# Fitting a nanobody to a histidine kinase's helices

The binder covers a largely helical surface, where small side chains lie between charged and polar ones. The target is a signal transduction histidine kinase dimerisation/phosphoacceptor domain-containing protein from Tautonia, possibly just one domain of it. All structures and binding effects here come from computation, not experiment.

Target sequence: MTGPNHVREMVHDLRNRLTAIASAAIAIRKSNFDPELSEEMVEIIRNTIDRATETLNGLSQEYPGEER

Starting nanobody sequence: QVQLQESGGGLVQAGGSLRLSCAASGTTSIIVATGWYRQAPGKERELVAGINSFGGTDYADSVKSRFTISRDNAKNTVYLQMNSLKPEDTAVYYCAADVLSRDLTKYWGQGTQVTVSS

Modelled complex:
């Protein structure tokens, strides 16, 4: 499961997580910063960033730095 | 929960066209992206095309200029227009939607067969 299609799908996944973060932020604004909704959306944002970081760490393991 | 219903598959001659539909239903969950994937016998499932809630699109190199993904927000439906079909496009096509939740959740349709004969 390596090669160009794997990288494309990881990049696609990352883009979707960025879209999710933006969507959660928009939901907060649309609610006029409702406290309960805002806390829920902030939790979603934090968790989505954690999952994106895991994807990036996977990429680093598959494509270690070039200077070695 | 989000439920996805694919339609539009079938048997078509090489050079022909098909339009696949992926209709979403369920609770009021926010869909952040929808993608079309395909899997041919003995091959890995691959991402064919995707569209996000901002309208950004992405295509596999093998289908660029021949396939177009689009969205009709009023019908909550994503389409894959497939033109200039080739026998190598033969596969089961699946739609998948990424739904906003505590952990971004991907939902899959059941798949629709596309068969392109020479």
């Amino acid at each position: 499961m390596t090669g160009p299609n794997h990288v494309r799908e990881m990049v696609h996944d990352l883009r979707n997580r960025l879209t999710a973060i933006a969507s959660a932020a928009i939901a907060i604004r649309k609610s006029n910063f409702d406290p309960e909704l805002s806390e829920e959306m902030v939790e979603i944002i934090r968790n989505t960033i954690d999952r994106a970081t895991e994807t990036l760490n996977g990429l680093s393991q598959e494509y270690p730095g070039e200077e070695r | 929960q989000v439920q996805l219903q694919e339609s539009g598959g079938g048997l078509v001659q090489a050079g022909g066209s098909l339009r696949l539909s992926c209709a979403a239903s369920g609770t009021t969950s926010i869909i952040v992206a929808t993608g079309w994937y395909r899997q041919a016998p003995g091959k890995e499932r691959e991402l064919v095309a995707g569209i996000n809630s901002f309208g950004g699109t992405d295509y596999a190199d093998s289908v660029k200029s021949r396939f177009t993904i689009s969205r009709d927000n009023a019908k909550n439906t994503v389409y894959l227009q497939m033109n200039s079909l080739k026998p190598e496009d033969t596969a089961v096509y699946y739609c998948a939607a990424d739904v906003l939740s505590r952990d971004l959740t991907k939902y899959w349709g059941q798949g629709t067969q596309v068969t392109v004969s020479s």

Numbering runs sequentially along each chain, without an antibody scheme. Every swap is in the binder, and each trial is compared with the working design, the best one so far.

## CDR2 and the flanks of CDR3

Problem 1. Should F54Y with S101P be avoided?

Solution. Yes, predicted binding drops sharply. Binder F54 in CDR2 rests against target T19 and A22, while S101 in CDR3 grazes target I44. The variant cannot be placed reliably, so its contacts are unknown. An added hydroxyl may suit that small, mostly nonpolar patch poorly, or proline may distort the loop.

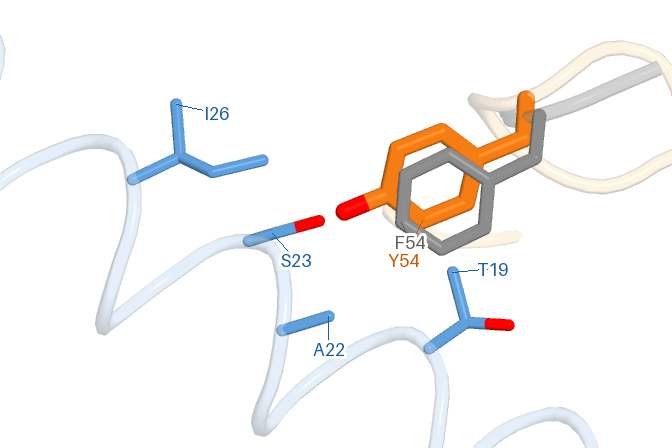
F54Y near target T19, A22, S23 and I26, with the old side chain gray, the new one orange and target residues blue. Only one of the repeated predictions is pictured each time, with dashes for its possible hydrogen bonds; a bond that most other predictions lack is treated as absent in the text.

Problem 2. Is the S29Y, L104G variant predicted to retain less affinity than the working design?

Solution. No, it holds more, and both swaps are kept. Position 29 in CDR1 makes no lasting contact before or after. Binder L104 lies against target N16, R17 and A20, whereas glycine only brushes target R51. The backbone of binder R102 gains a hydrogen bond to R51, so losing the leucine may let CDR3 settle differently.

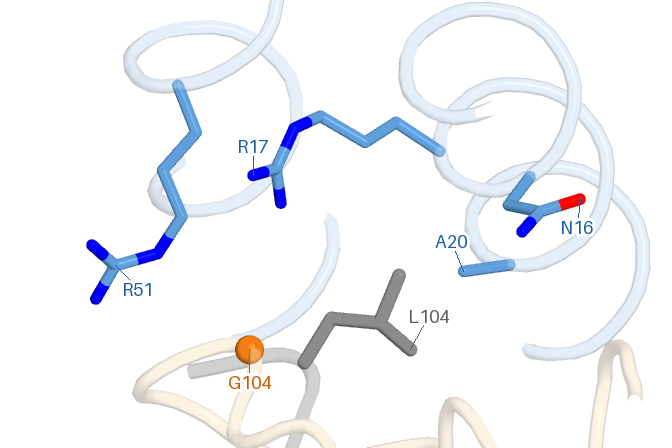
L104G with target N16, R17, A20 and R51.

Problem 3. Would Y59R with D98G be expected to raise or lower binding?

Solution. Lower it, most likely. Position 59 in CDR2 only skims target R8 either way, though arginine brings like charges close. In CDR3, glycine gives up the hydrogen bond from binder D98 to target N16. Either change could be responsible.

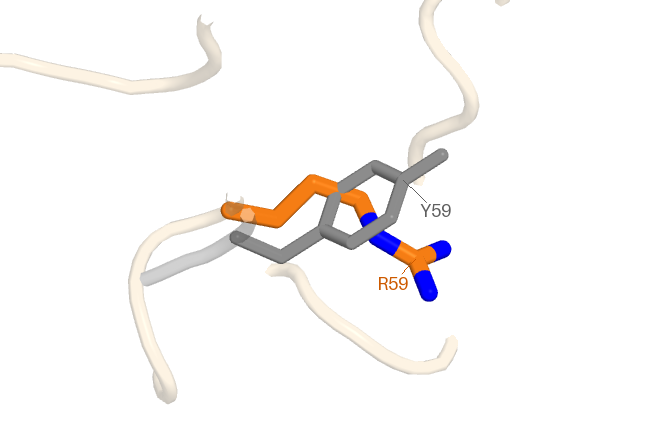
Y59R, with no target residue close enough to draw.

Problem 4. Are Y59L and K106R a pair to avoid?

Solution. No, they boost predicted binding and join the working design. Leucine, like tyrosine, only skims target R8. In CDR3, binder K106 has no stable partner, but arginine forms a salt bridge with target D13. That bridge is the likelier explanation, though the trial does not separate the swaps.

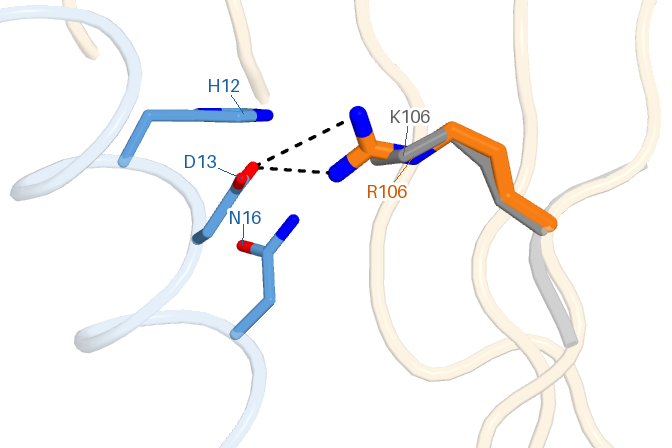
K106R with target H12, D13 and N16.

## CDR3 across the helical face

Problem 5. Does the A33H, L100W variant retain less predicted affinity?

Solution. Yes, far less. Binder A33 in CDR1 sits against target N16, and L100 in CDR3 nestles among target A20, S23, A24 and I44. Both replacements are much bulkier, and no dependable binding arrangement emerges. Crowding at either site is a reasonable guess.

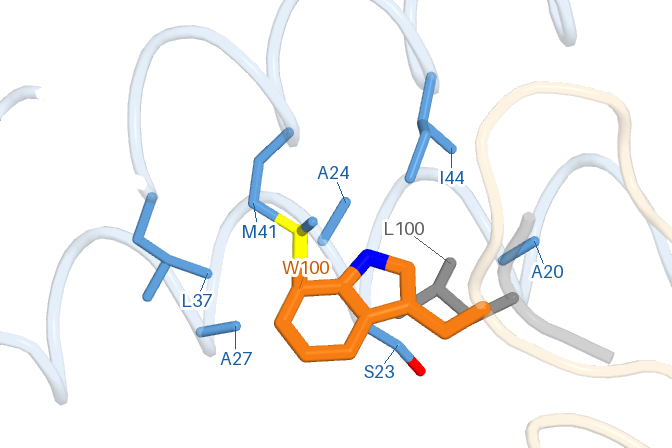
L100W amid target A20, S23, A24, M41 and I44.

Problem 6. Would G104Y with R106K be expected to strengthen or weaken binding?

Solution. Weaken it, most likely. Tyrosine leans on target R17, which glycine only brushes, but binder N52 loses its contact with target T19. Lysine keeps the salt bridge to target D13, so that bridge does not require arginine. Bulk at 104 may shift the fit, consistent with the earlier gain when leucine was removed.

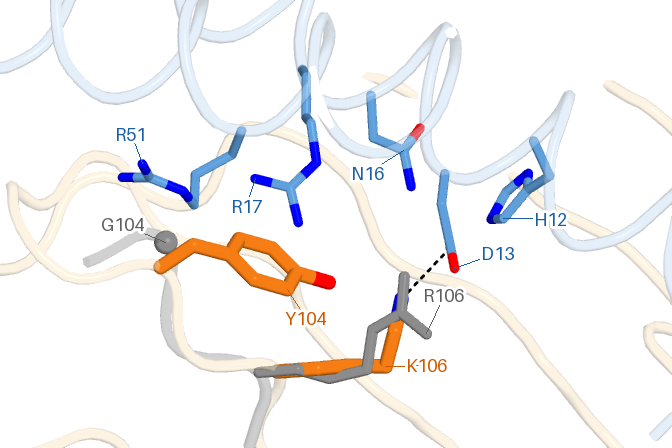
G104Y and R106K with target D13, N16, R17 and R51.

Problem 7. Should L100N with R102F be avoided?

Solution. Yes, modelled binding drops. Polar asparagine makes only glancing contact with the patch that binder L100 fills. Phenylalanine at 102 lies against target E43 and N47 and keeps the backbone hydrogen bond to N47, but loses the one to R51. It also removes a positive charge beside an acidic residue. Target T19 trades binder N52 for V32, suggesting a shifted fit.

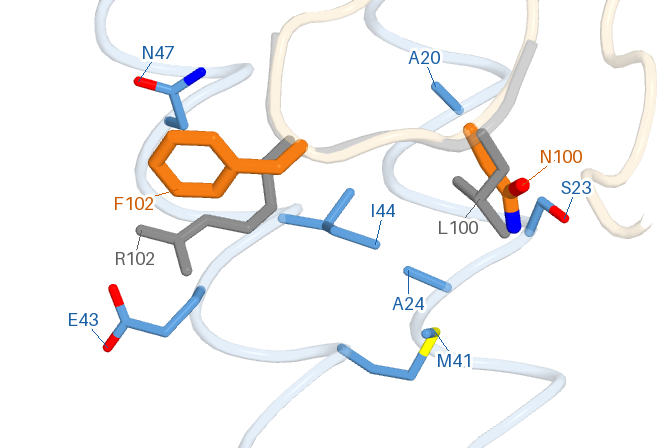
R102F and L100N with target A20, S23, E43, I44 and N47.

## The polar edge and the CDR3 tip

Problem 8. Is the D58A, L59F variant expected to hold less affinity?

Solution. Yes, it holds less. Binder D58 in CDR2 forms salt bridges with target R8 and R15, which alanine cannot do, and framework L47 also loses its hold on R8. Phenylalanine at 59 remains peripheral. New bridges from binder D61 to target R8 and binder R102 to target E40 apparently fail to compensate.

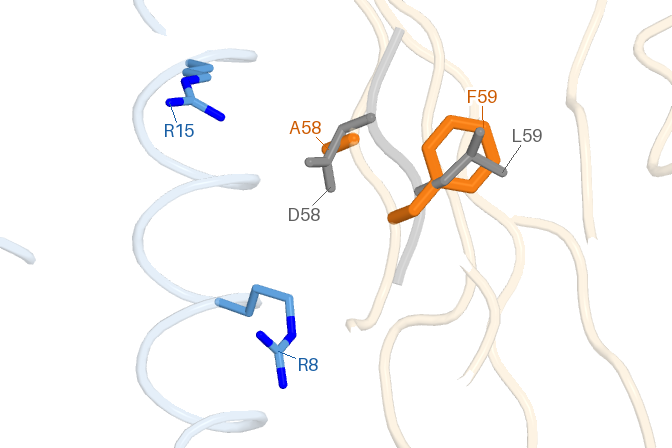
D58A and L59F with target R8 and R15.

Problem 9. Would A33S with D98T be expected to raise or lower binding?

Solution. Lower it, most likely, even though both new side chains hydrogen-bond to target N16. Binder V32 gains contact with target T19, but R106 loses its bridge to target D13 and R102 leaves target E43. The charge on binder D98 may help organize CDR3 in a way that a neutral hydrogen bond cannot.

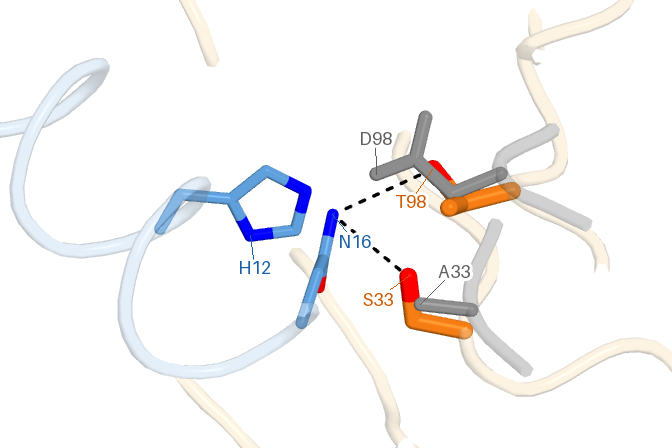
A33S and D98T with target H12 and N16.

Problem 10. Is it best to avoid L100I with R102G?

Solution. Yes, predicted binding falls. Isoleucine keeps contact with target S23 and A24 but loses A20 and I44, suggesting that shape matters as well as hydrophobicity. Glycine at 102 loses the contact with target E43 and the backbone hydrogen bonds to N47 and R51, perhaps because the loop loosens. Target T19 again trades binder N52 for V32.

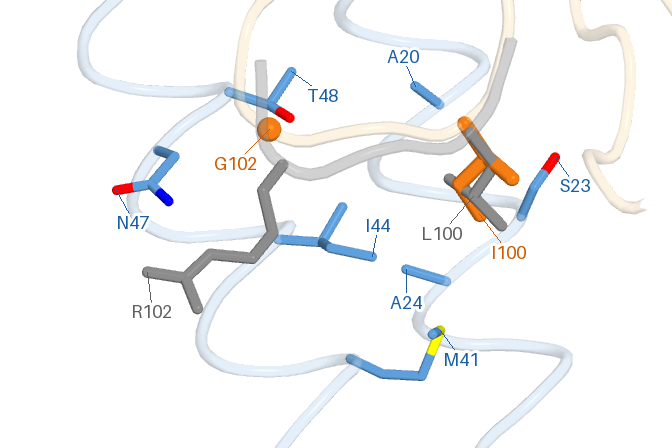
L100I and R102G with target A20, S23, A24, I44 and N47.

## Around CDR1 and CDR2

Problem 11. Does the V32Q, G50L variant retain less affinity in the model?

Solution. Yes, much less, and its position on the target becomes uncertain. Binder V32 in CDR1 rests on target A20, and G50 in CDR2 lies just within reach of target H12. A longer polar chain may suit the alanine poorly, and leucine may find no room where glycine sits.

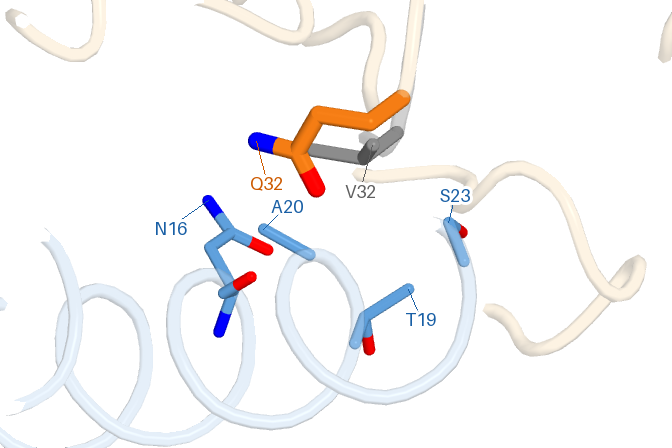
V32Q with target N16, T19, A20 and S23.

Problem 12. Would L59Y with T105D be expected to raise or lower binding?

Solution. Neither; binding likely stays about the same, and the working design stands. Position 59 still only skims target R8, and 105 in CDR3 finds no lasting partner. A hydrogen bond from binder E46 to target N5 and a salt bridge from binder D103 to target R51 appear without net benefit. Restoring tyrosine at no evident cost hints that K106R mattered more than Y59L in trial 4.

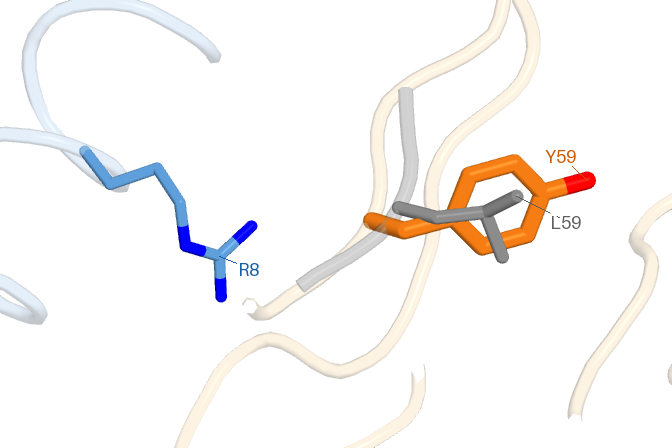
L59Y beside target R8.

Problem 13. Should I30G with S53N be avoided?

Solution. No, the pair boosts predicted binding and is carried forward. Binder S53 in CDR2 only grazes target T19 and S23, while the longer asparagine hydrogen-bonds to S23. Position 30 stays out of contact, yet binder Y29 now lies against target E40 and M41, and V32 gains target T19. Glycine may let CDR1 bend toward the surface, though the two swaps' contributions cannot be separated.

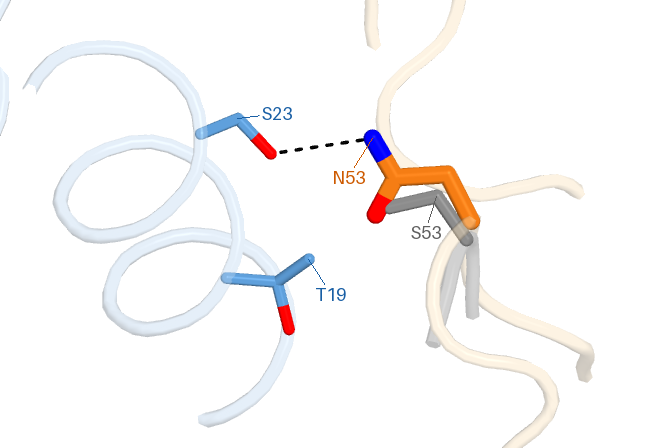
S53N with target T19 and S23.

## Where CDR1 and CDR3 meet the helices

Problem 14. Is the D98N, L100Y variant predicted to retain less affinity?

Solution. Yes, far less. Asparagine preserves the hydrogen bond to target N16 but drops the charge. Tyrosine touches and hydrogen-bonds to target S23, which binder F54 also now meets, but gives up leucine's contacts with target A20, A24 and I44. The new bond seems a poor exchange for that nonpolar fit, though the lost charge may also count.

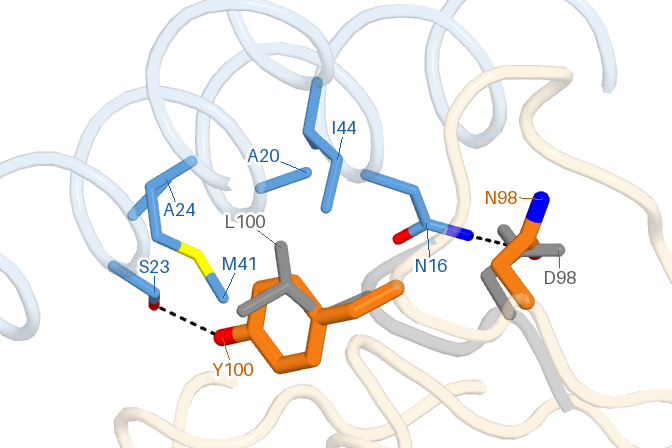
L100Y and D98N with target N16, A20, S23, A24 and I44.

Problem 15. Would V32L with S101I be expected to strengthen or weaken binding?

Solution. Weaken it greatly, most likely. Binder V32 fits against target T19 and A20, and S101 lightly touches target I44. With larger nonpolar residues at both sites, the model finds no convincing placement. Like trials 1 and 11, this suggests little spare room at 101 or 32, without showing which.

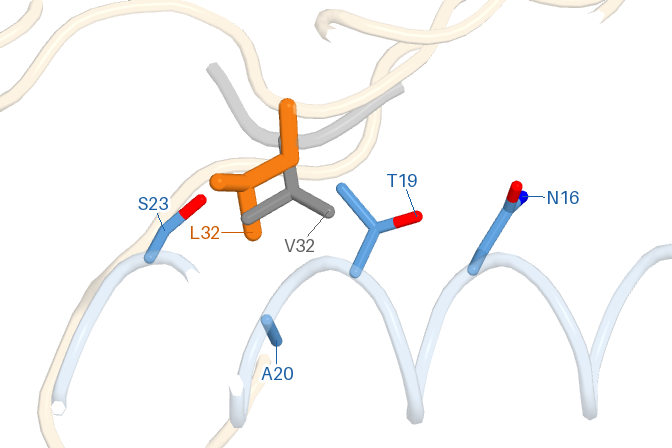
V32L with target N16, T19, A20 and S23.

Problem 16. Should Y29I with L59F be avoided?

Solution. Yes, computed binding drops. Binder Y29 spreads across target L37, E40 and M41, a patch the shorter isoleucine does not engage. Phenylalanine at 59 makes no lasting contact either. Binder D58 exchanges its bridge to target R8 for a hydrogen bond to H12, while V32 leaves target T19 and R102 leaves target E40, suggesting a wider shift.

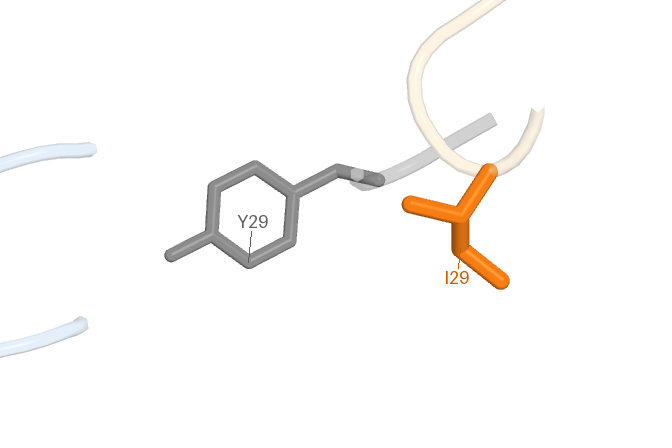
Y29I, with the old binder laid onto the new pose and no target residue close enough to draw.

Problem 17. Does the Y29F, D98S variant retain less predicted affinity?

Solution. Yes, much less. Without tyrosine's hydroxyl, the ring keeps target M41 but loses L37 and E40. Serine at 98 only brushes target N16, and binder R106 loses its bridge to target D13, as it does in the D98T variant. Either loop could account for the fall.

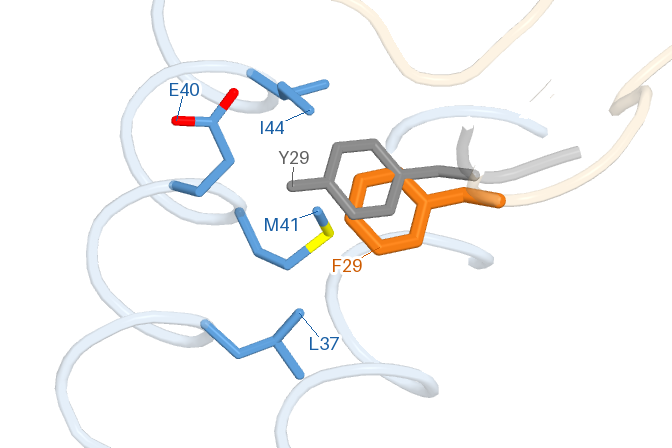
Y29F with target L37, E40, M41 and I44.

## What the target wants

The best design comes from trial 13 and carries S29Y, I30G, S53N, Y59L, L104G and K106R. It is predicted to bind far better than the start, with a confidently modelled interface.

Final nanobody sequence: QVQLQESGGGLVQAGGSLRLSCAASGTTYGIVATGWYRQAPGKERELVAGINNFGGTDLADSVKSRFTISRDNAKNTVYLQMNSLKPEDTAVYYCAADVLSRDGTRYWGQGTQVTVSS

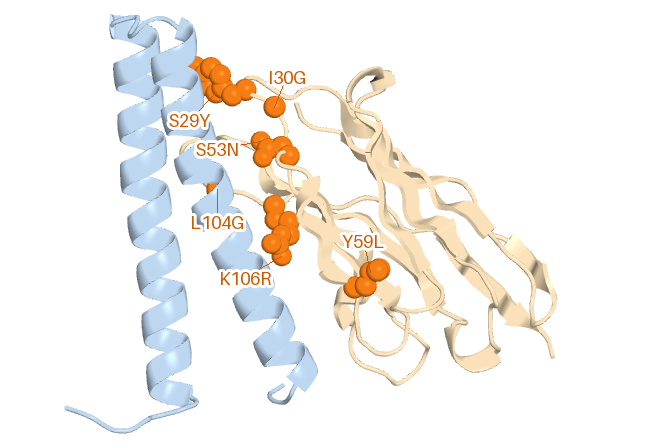
The final complex, with the target pale blue, the binder pale orange and side chains that differ from the start as orange spheres.

The predictions favor closely fitted nonpolar side chains at the center: binder L100 against target A20, S23, A24 and I44, V32 against target T19 and A20, and F54 against target T19, A22 and I26. They also favor a small A33 beside target N16, and tyrosine at 29 reaching target L37, E40 and M41.

Around this center, they favor matched charges and hydrogen bonds. Binder D58 pairs with target R8, R106 with target D13, and R102 with target E40, while the R102 backbone holds target N47. Binder D98 bonds to target N16, and N53 to target S23. Framework Y37, R45 and L47 gather around target E9. Glycine at 30 and 104 may help the loops settle, while 59 and 105 offer little direct contact.

Because swaps come in pairs, the cautions are inferences. The predictions argue against added bulk at 32, 33, 50 or 104, against disturbing S101, against replacing Y29 or L100 even with close relatives, and against removing the charge at 58, 98 or 102.